Editing a nanobody against an HTH cro/C1-type domain-containing protein from Bacteroidota

Target sequence: MSTNVIKKNKTKQIRLDICSQFSRVCNMDDIDLFKKNLGKRIAQLREERGLTQPNLGALINKDFQSISRIENGHVNASGYILKQIADALKVSMNDLFDFDSTID

Starting nanobody, numbered sequentially along the chain: QVQLVESGGGLVQAGGSLRLSCAASGSTSNIYVMGWYRQAPGKQREVVATSTSEGFINYADSVKGRFTISRDNDKNTVDLQMNNLKPEDTADYYCRALLLRSGYRADRYWGQGTQVTVSS

Co-folded model of the target and the binder:
């Protein structure tokens, strides 16, 4: 990551004001990164277990399109959905959120 | 501790067949996934076929209809029947096992590999 926008004090105050009006916008980079990392982790754990997206969907009574959207980082899955995924993949919730783990 | 030993690799002419076998030994209770991966020179390792203890079998698109994975849970073996081999199937083939231990801890093991060469 090259030198990005370094926020001035005035720019920081303006962003805080925008965040209070458009709370989703202030969280977009963090939320987008979280969704992408979680989706990647789910795909890695699923593939490691020899499962396709349709296989995982069947295990939690969801269509494969729902799994695909989660894995591609397009949706913020609910905690209940994440628990179902963790149980189907036979992992703990801690393992599910371990985005920095390398799987062979 | 688990050891995986592959066998069955070799040189074969295009259109021919080979059967790979992998045997797991050691602390082999609760093997959840067994599968075959391959790595051609200068390429990333890719999945070829996998078999879960729940009965899911999946293949890479490039091998569907030509390769068949079979698993014997009593012997802890997994075989890969490779038919209609093509030069692009040339690679080192690796057996992999994933075991689920208590508390959903996953242990992962690789074999040493067996070379498959398909000549035109």
């Amino acid at each position: 990551m090259s030198t990005n926008v370094i926020k001035k004090n005035k720019t920081k105050q303006i962003r805080l004001d925008i965040c209070s009006q458009f709370s989703r916008v202030c969280n977009m980079d963090d939320i987008d990164l979280f969704k992408k990392n979680l989706g990647k982790r789910i795909a890695q754990l699923r593939e490691e277990r020899g499962l396709t997206q349709p296989n995982l969907g069947a295990l939690i009574n969801k269509d494969f399109q729902s799994i695909s959207r989660i894995e591609n980082g397009h949706v913020n899955a609910s905690g209940y959905i994440l628990k179902q995924i963790a149980d189907a993949l036979k992992v703990s919730m801690n393992d599910l959120f371990d985005f920095d783990s390398t799987i062979d | 501790q688990v050891q995986l030993v592959e066998s069955g690799g070799g040189l074969v002419q295009a259109g021919g067949s080979l059967r790979l076998s992998c045997a797991a030994s050691g602390s082999t209770s609760n093997i959840y996934v067994m599968g075959w991966y391959r790595q051609a020179p200068g390429k990333q390792r890719e999945v070829v076929a996998t078999s879960t203890s729940e009965g899911f079998i999946n293949y890479a698109d490039s091998v569907k209809g030509r390769f068949t994975i079979s698993r014997d849970n009593d012997k802890n073996t997994v075989d890969l029947q490779m038919n209609n081999l093509k030069p692009e199937d040339t690679a080192d083939y690796y057996c992999r096992a994933l075991l689920l231990r208590s508390g959903y801890r996953a242990d992962r093991y690789w074999g040493q590999g067996t070379q498959v060469t398909v000549s035109s």

All structures and effects on binding described here come from computation, not from experiment.

Step 1. F56S+N58T+Y104K ranks far lower than the starting nanobody, which remains the parent sequence. In the parent's CDR2, Phe56 rests on target Leu51, Asn55 and Leu59, while binder Asn58 touches target Thr52 and hydrogen-bonds to Asn55 and the Gly50 backbone. In CDR3, Tyr104 lies against target Lys90 and Val91. The variant cannot be placed reliably; losing two aromatic rings is a plausible cause, but no edit is isolated.

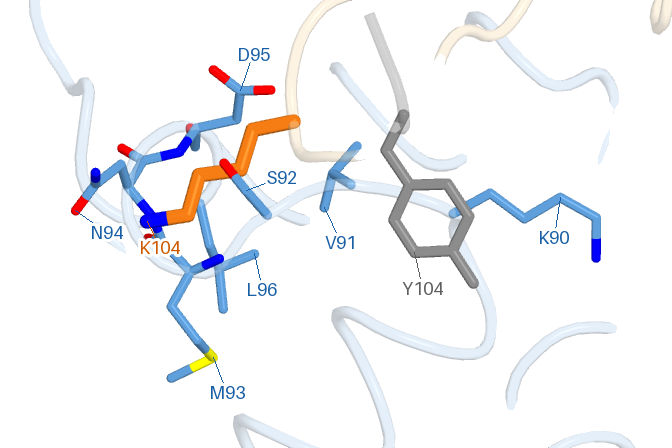
Y104K is laid onto the parent's pose near target Lys90 and Val91, with the old side chain gray, the new one orange and target residues blue. Here and below, any dashes link polar atoms that lie close in one sampled model; the text counts only contacts that most of the models share.

Step 2. R96A+L98T+Y104L is expected to hurt greatly. These CDR3 edits remove Arg96, which forms a salt bridge with target Glu48, shorten Leu98, which leans on the same glutamate, and take away the ring beside target Lys90 and Val91. No dependable pose emerges, though alanine clearly cannot replace the charge pair.

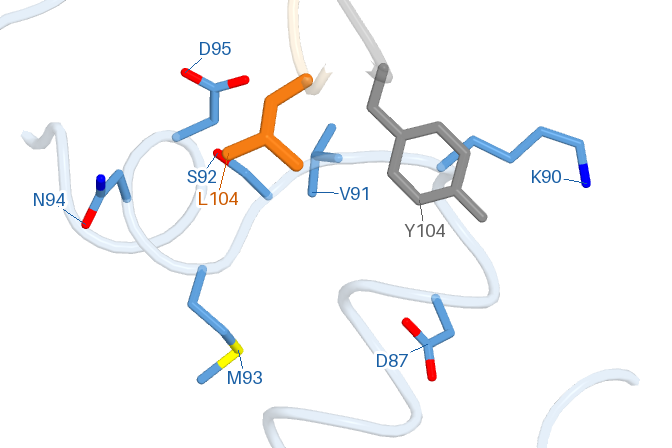
Y104L is overlaid on the parent's pose beside target Asp87, Lys90 and Val91.

Step 3. Y32H+Y104R ranks higher and becomes the parent sequence. In CDR1, His32 keeps the tyrosine's contact with target Lys90 but not Arg49, while binder Arg104 finds no steady partner. The gains lie elsewhere: binder Thr50 hydrogen-bonds to the target Gly50 backbone, and binder Leu98 and Leu100 settle against target Arg49. These may account for the improvement, which contacts at the edited positions do not explain.

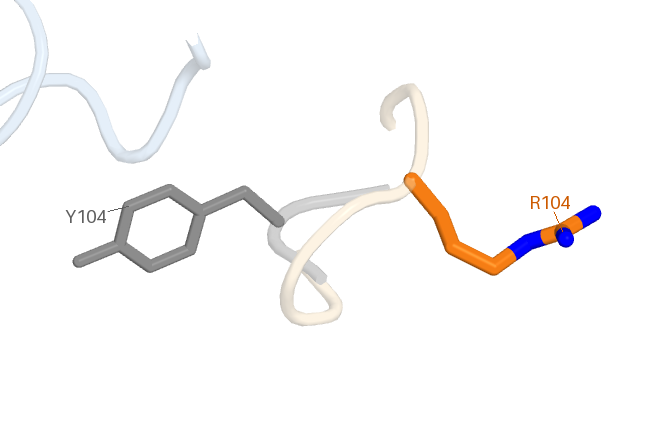
Y104R is shown with the old binder laid onto the new pose and no target residue near enough to draw.

Step 4. F56V+L98V+L100K ranks lower and is dropped. Binder Val56 no longer reaches target Leu59, binder Val98 loses target Glu48, and binder Lys100 keeps target Lys90 but loses Arg49. The pose shifts, breaking the salt bridges from binder Arg96 and Arg105 to target Glu48 and Asp98, and bringing binder Asp107 near the like-charged Glu48. The valines may be too short to hold the original arrangement.

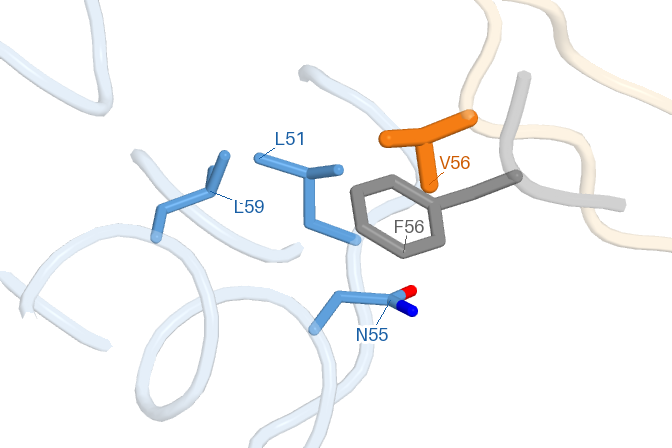
F56V is shown with target Leu51, Asn55 and Leu59.

Step 5. H32Y+L100I+D107E is expected to help and is carried forward. The binder's restored Tyr32 again spans target Arg49 and Lys90, its Ile100 touches only Lys90, and position 107 has no steady contact before or after. Binder Arg104 now forms a salt bridge with target Asp87 and lies along Lys90 and Val91, while binder Arg105 loses its bonds to target Asp98 and Ser101. The new anchor probably outweighs that loss, though no single edit can be credited.

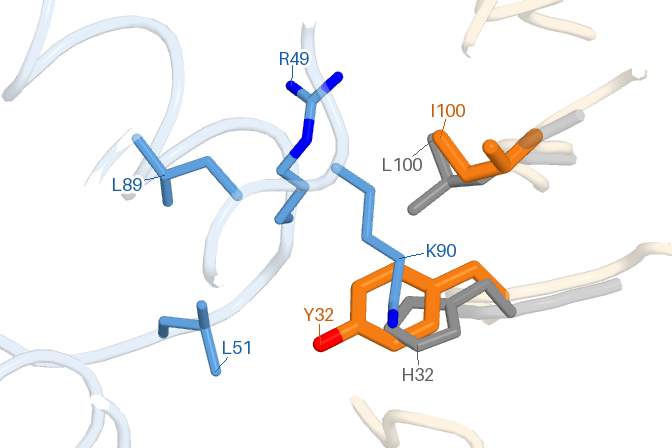
L100I and H32Y appear with target Arg49, Leu51, Leu89 and Lys90.

Step 6. With T50A+I100Y+R104L, the design ranks far lower. Alanine lacks the hydroxyl with which binder Thr50 can bond to the target Gly50 backbone, and leucine cannot pair with target Asp87 as binder Arg104 does. Tyrosine also adds bulk beside target Lys90. Any of these could matter, and the variant's placement is uncertain.

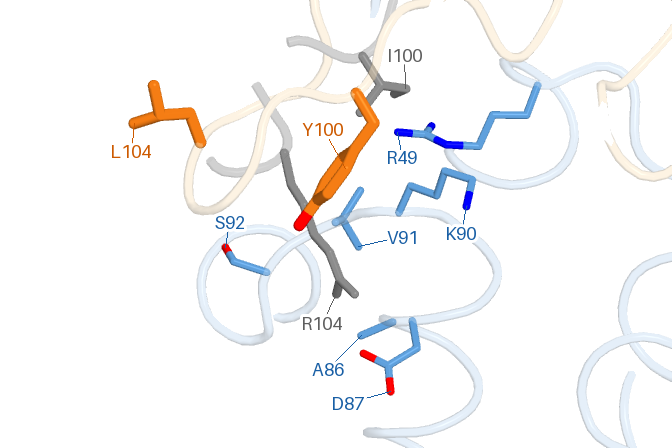
R104L and I100Y are drawn with target Arg49, Asp87, Lys90 and Val91.

Step 7. N30S+V33E+I100L is expected to hurt severely and yields no reliable pose. Binder Asn30 has no steady target contact, and Leu100 was tolerated in earlier parents. Suspicion therefore falls on CDR1 position 33, where valine rests against target Arg49. Glutamate offers the opposite charge to arginine, but may be costly to bury in a close packing site.

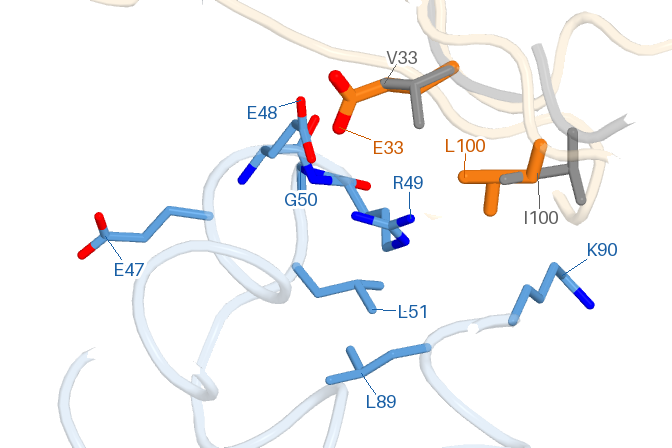
I100L and V33E are laid onto the parent's pose near target Glu48, Arg49 and Lys90.

Step 8. V33L+T52K ranks far lower. Binder Val33 sits against target Arg49, and the binder's Thr52 only grazes target Arg49, Gly50 and Leu51. Both replacements are longer, and lysine brings positive charge toward the arginine. Crowding or repulsion is plausible, but there is no trustworthy pose to show either.

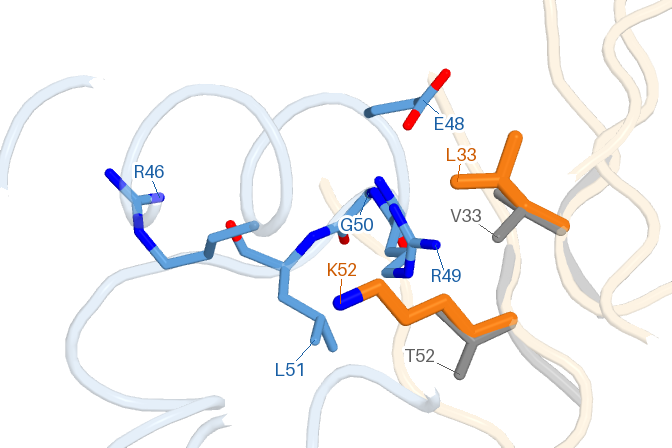
V33L and T52K are overlaid on the parent's pose by target Arg49, Gly50 and Leu51.

Step 9. Y32F+R96S+L98S is expected to hurt greatly. Binder Ser96 loses the arginine's salt bridge to target Glu48 and its hydrogen bonds to the target backbone at Glu48 and Asp104. Binder Ser98 trades target Glu48 for packing and a backbone hydrogen bond at Arg49, and binder Phe32 adds target Leu51. The pose shifts, moving binder Val33 off target Arg49 and binder Phe56 off target Leu51. The new contacts apparently do not make up for the lost hold on Glu48.

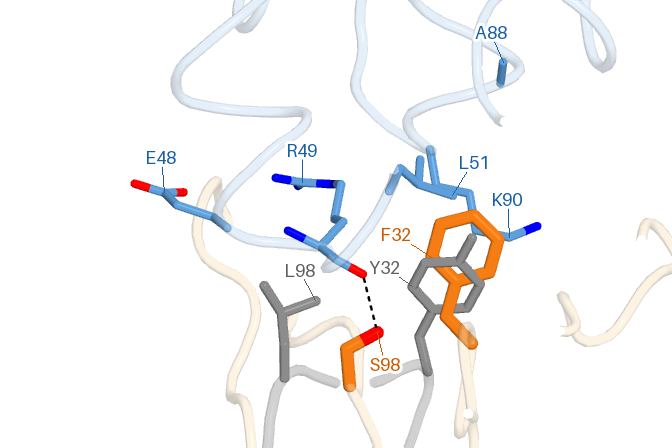
Y32F and L98S appear with target Glu48, Arg49, Leu51 and Lys90.

Step 10. I100E alone ranks far lower. Binder Glu100 still lies against target Lys90, but gains no salt bridge with it. Meanwhile binder Arg104 loses its salt bridge to target Asp87 and its packing on Lys90, and binder Asn58 leaves target Thr52. An acid here seems to disturb the CDR3 anchor, so a nearby lysine is not reason enough to add a negative charge.

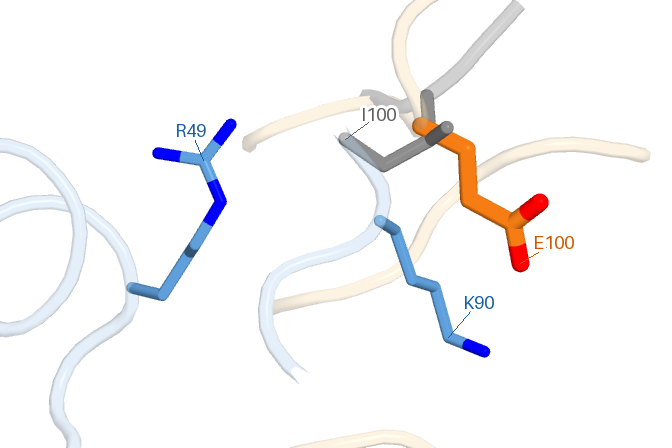
I100E is shown beside target Arg49 and Lys90.

Step 11. E54Q ranks higher and joins the parent sequence. In CDR2, Glu54 paired with target Lys90 in the starting design, but by now only brushes Lys90 and Leu59. The neutral glutamine rests on Leu59, and binder Tyr32 gains contact with target Leu51 and Leu89 plus a hydrogen bond to the Ala88 backbone, although binder Asn58 loses target Thr52. Removing an unpaired charge beside a leucine patch probably lets this region fit more closely.

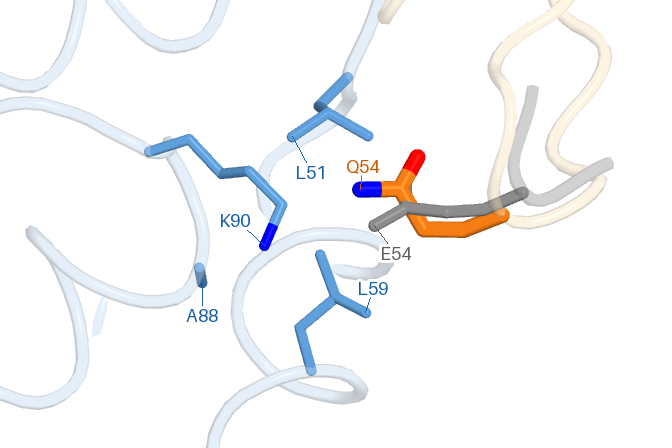
E54Q is drawn with target Leu51, Leu59, Ala88 and Lys90.

Step 12. V33I+L98W is expected to hurt badly. In the parent, Val33 and Leu98 both touch target Arg49, and the leucine also meets target Glu48. Both edits add bulk, tryptophan especially, and the variant has no dependable placement. There may be little spare room here.

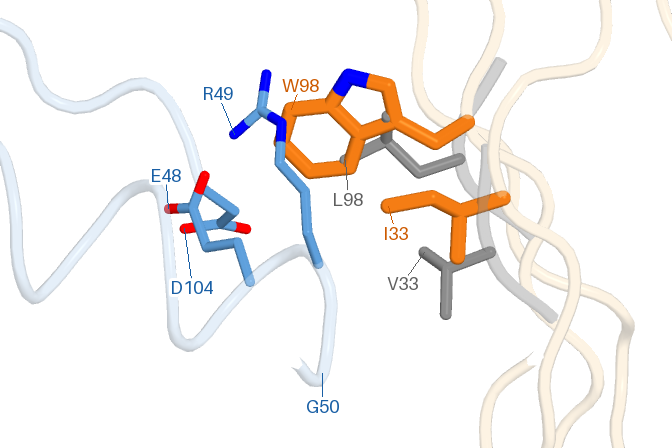
L98W and V33I appear with target Glu48, Arg49, Gly50 and Asp104.

Step 13. The single edit F56G ranks far lower. Glycine removes the whole binder side chain that covers target Leu51, Asn55 and Leu59, and no reliable pose remains. This isolates the importance of Phe56, most likely as a hydrophobic cover for the two leucines, although glycine may also loosen CDR2.

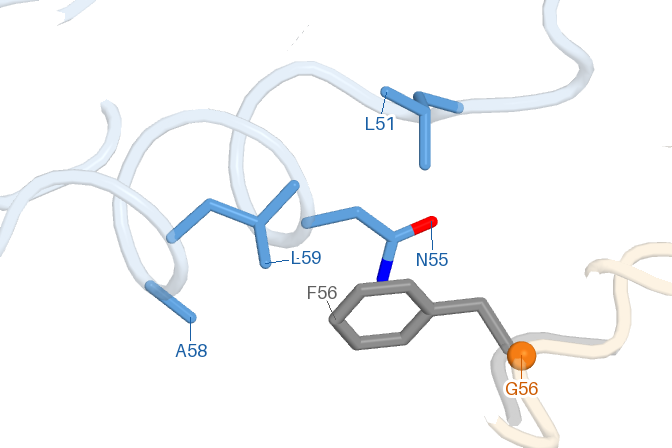
F56G is laid onto the parent's pose by target Leu51, Asn55, Ala58 and Leu59.

Step 14. Q54M+F56L+R104D ranks far lower, with its pose unresolved. The first two edits alter the binder side chains on target Leu59. The third replaces Arg104, which pairs with target Asp87 and hydrogen-bonds to the target backbone at Ala86 and Val91. Aspartate cannot donate those bonds and would probably repel Asp87.

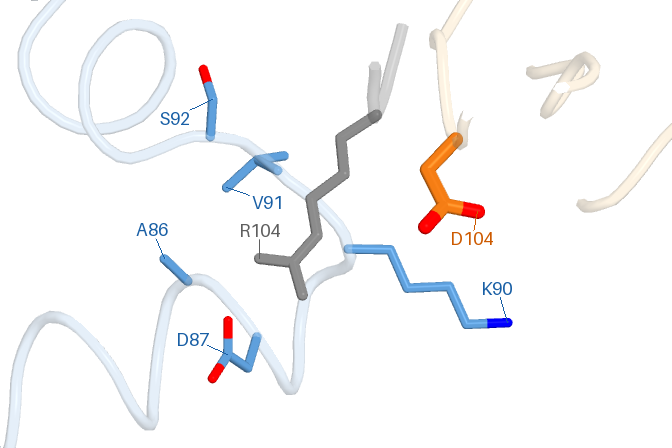
R104D is shown with target Ala86, Asp87, Lys90 and Val91.

Step 15. V33E+F56I is expected to hurt greatly. An acid again replaces the binder valine against target Arg49, while a branched side chain replaces the flat ring over target Leu51 and Leu59. The complex cannot be modelled with confidence. Because V33E also appears in step 7, this result says little about isoleucine alone.

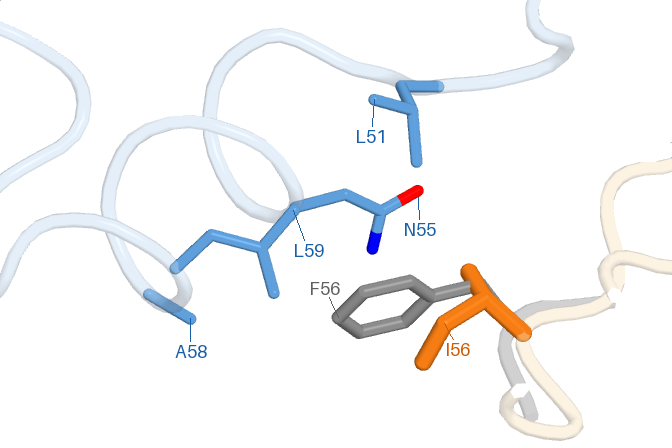
F56I is overlaid on the parent's pose near target Leu51, Asn55 and Leu59.

Step 16. R96M+R104K ranks far lower and gives no settled pose. Methionine at binder position 96 is long but lacks the charge that pairs with target Glu48. Lysine at 104 keeps its charge, yet may not reach target Asp87 and the neighbouring backbone together as arginine's broad guanidinium group does. The two effects cannot be separated.

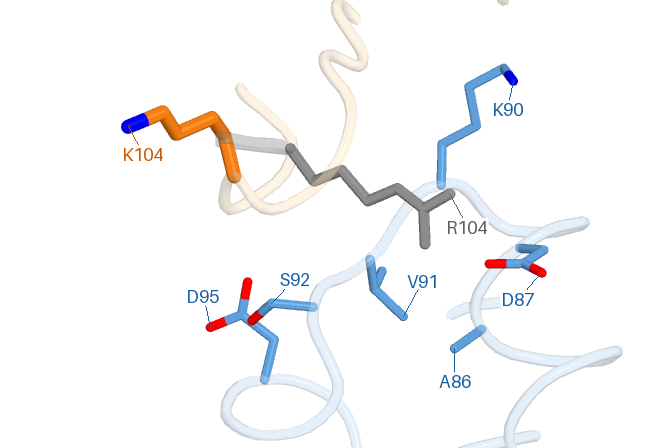
R104K is laid onto the parent's pose beside target Ala86, Asp87 and Val91.

Step 17. N58Y+R96L+L98M is expected to hurt severely. The binder loses the small amide that bonds to target Gly50 and Asn55, along with the charge facing target Glu48; methionine for Leu98 is chemically milder. The new contacts are uncertain, but removing two polar anchors is a likely cause.

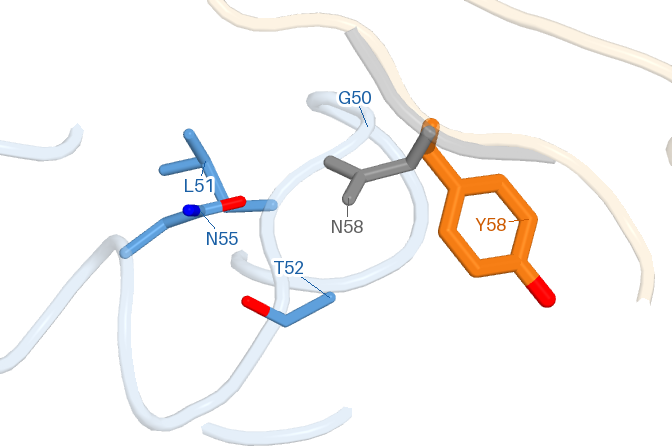
N58Y is overlaid on the parent's pose with target Gly50, Leu51, Thr52 and Asn55.

Step 18. With L98Q+R104E, the design ranks far lower and cannot be placed reliably. Glutamine puts a polar group where binder Leu98 lies against target Glu48 and Arg49, and glutamate reverses the charge facing target Asp87. As in step 14, repulsion between acids is a reasonable inference.

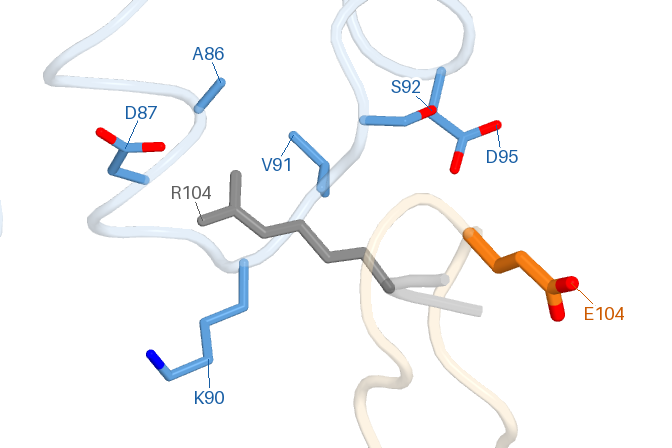
R104E is laid onto the parent's pose near target Asp87, Lys90 and Asp95.

Step 19. L98Y+I100Y+R104W is expected to hurt greatly. Aromatic rings replace the binder's aliphatic contacts with target Glu48, Arg49 and Lys90, and tryptophan cannot form the salt bridge to target Asp87. No credible pose results, perhaps through both crowding and lost charge.

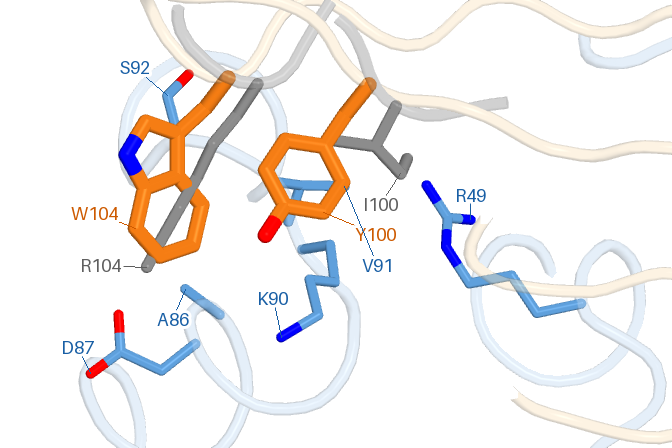
R104W and I100Y appear with target Arg49, Asp87, Lys90 and Val91.

The best design is the parent sequence from step 11. It carries E54Q+L100I+Y104R+D107E, ranks far higher than the start and has a confidently predicted interface.

Its sequence is: QVQLVESGGGLVQAGGSLRLSCAASGSTSNIYVMGWYRQAPGKQREVVATSTSQGFINYADSVKGRFTISRDNDKNTVDLQMNNLKPEDTADYYCRALLIRSGRRAERYWGQGTQVTVSS

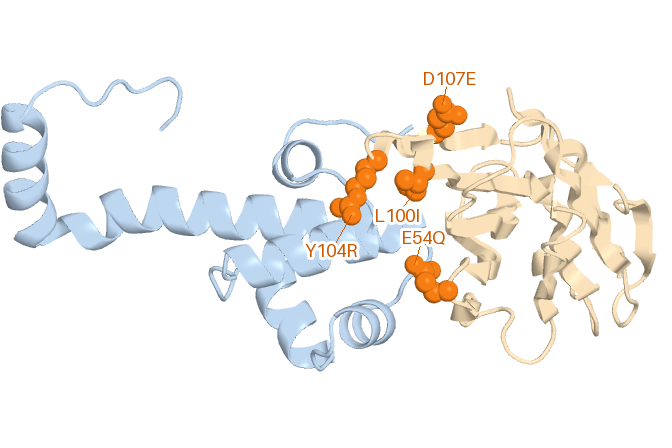
The whole final complex shows the target in pale blue, the binder in pale orange and the side chains that differ from the start as orange spheres.

The predictions favor a binder with arginines facing two acidic sites. Binder Arg96, supported by Arg108, pairs with target Glu48, and binder Arg104 pairs with target Asp87; Arg96 and Arg104 also hydrogen-bond to the target backbone. Every variant that replaces either ranks far lower, though always alongside other edits.

The target's leucines are best met by aromatic rings, with binder Phe56 over Leu51 and Leu59 and binder Tyr32 reaching Leu51 and Leu89 as well as Arg49 and Lys90. Nearby, binder position 54 does better as neutral glutamine than as glutamate. The binder's small polar Thr50 and Asn58 bond to the target Gly50 backbone, while its modest aliphatic Val33, Leu98 and Ile100 suit the long side chains of target Arg49 and Lys90.

The predictions disfavor removing the Phe56 ring or placing glutamate at binder position 100, each shown by a single edit. Combined edits also argue, less directly, against acids at binder positions 33 and 104 and against extra bulk at 33, 98 and 100. In these models, the target's acidic residues call for charge partners, whereas its basic residues are better served by packing.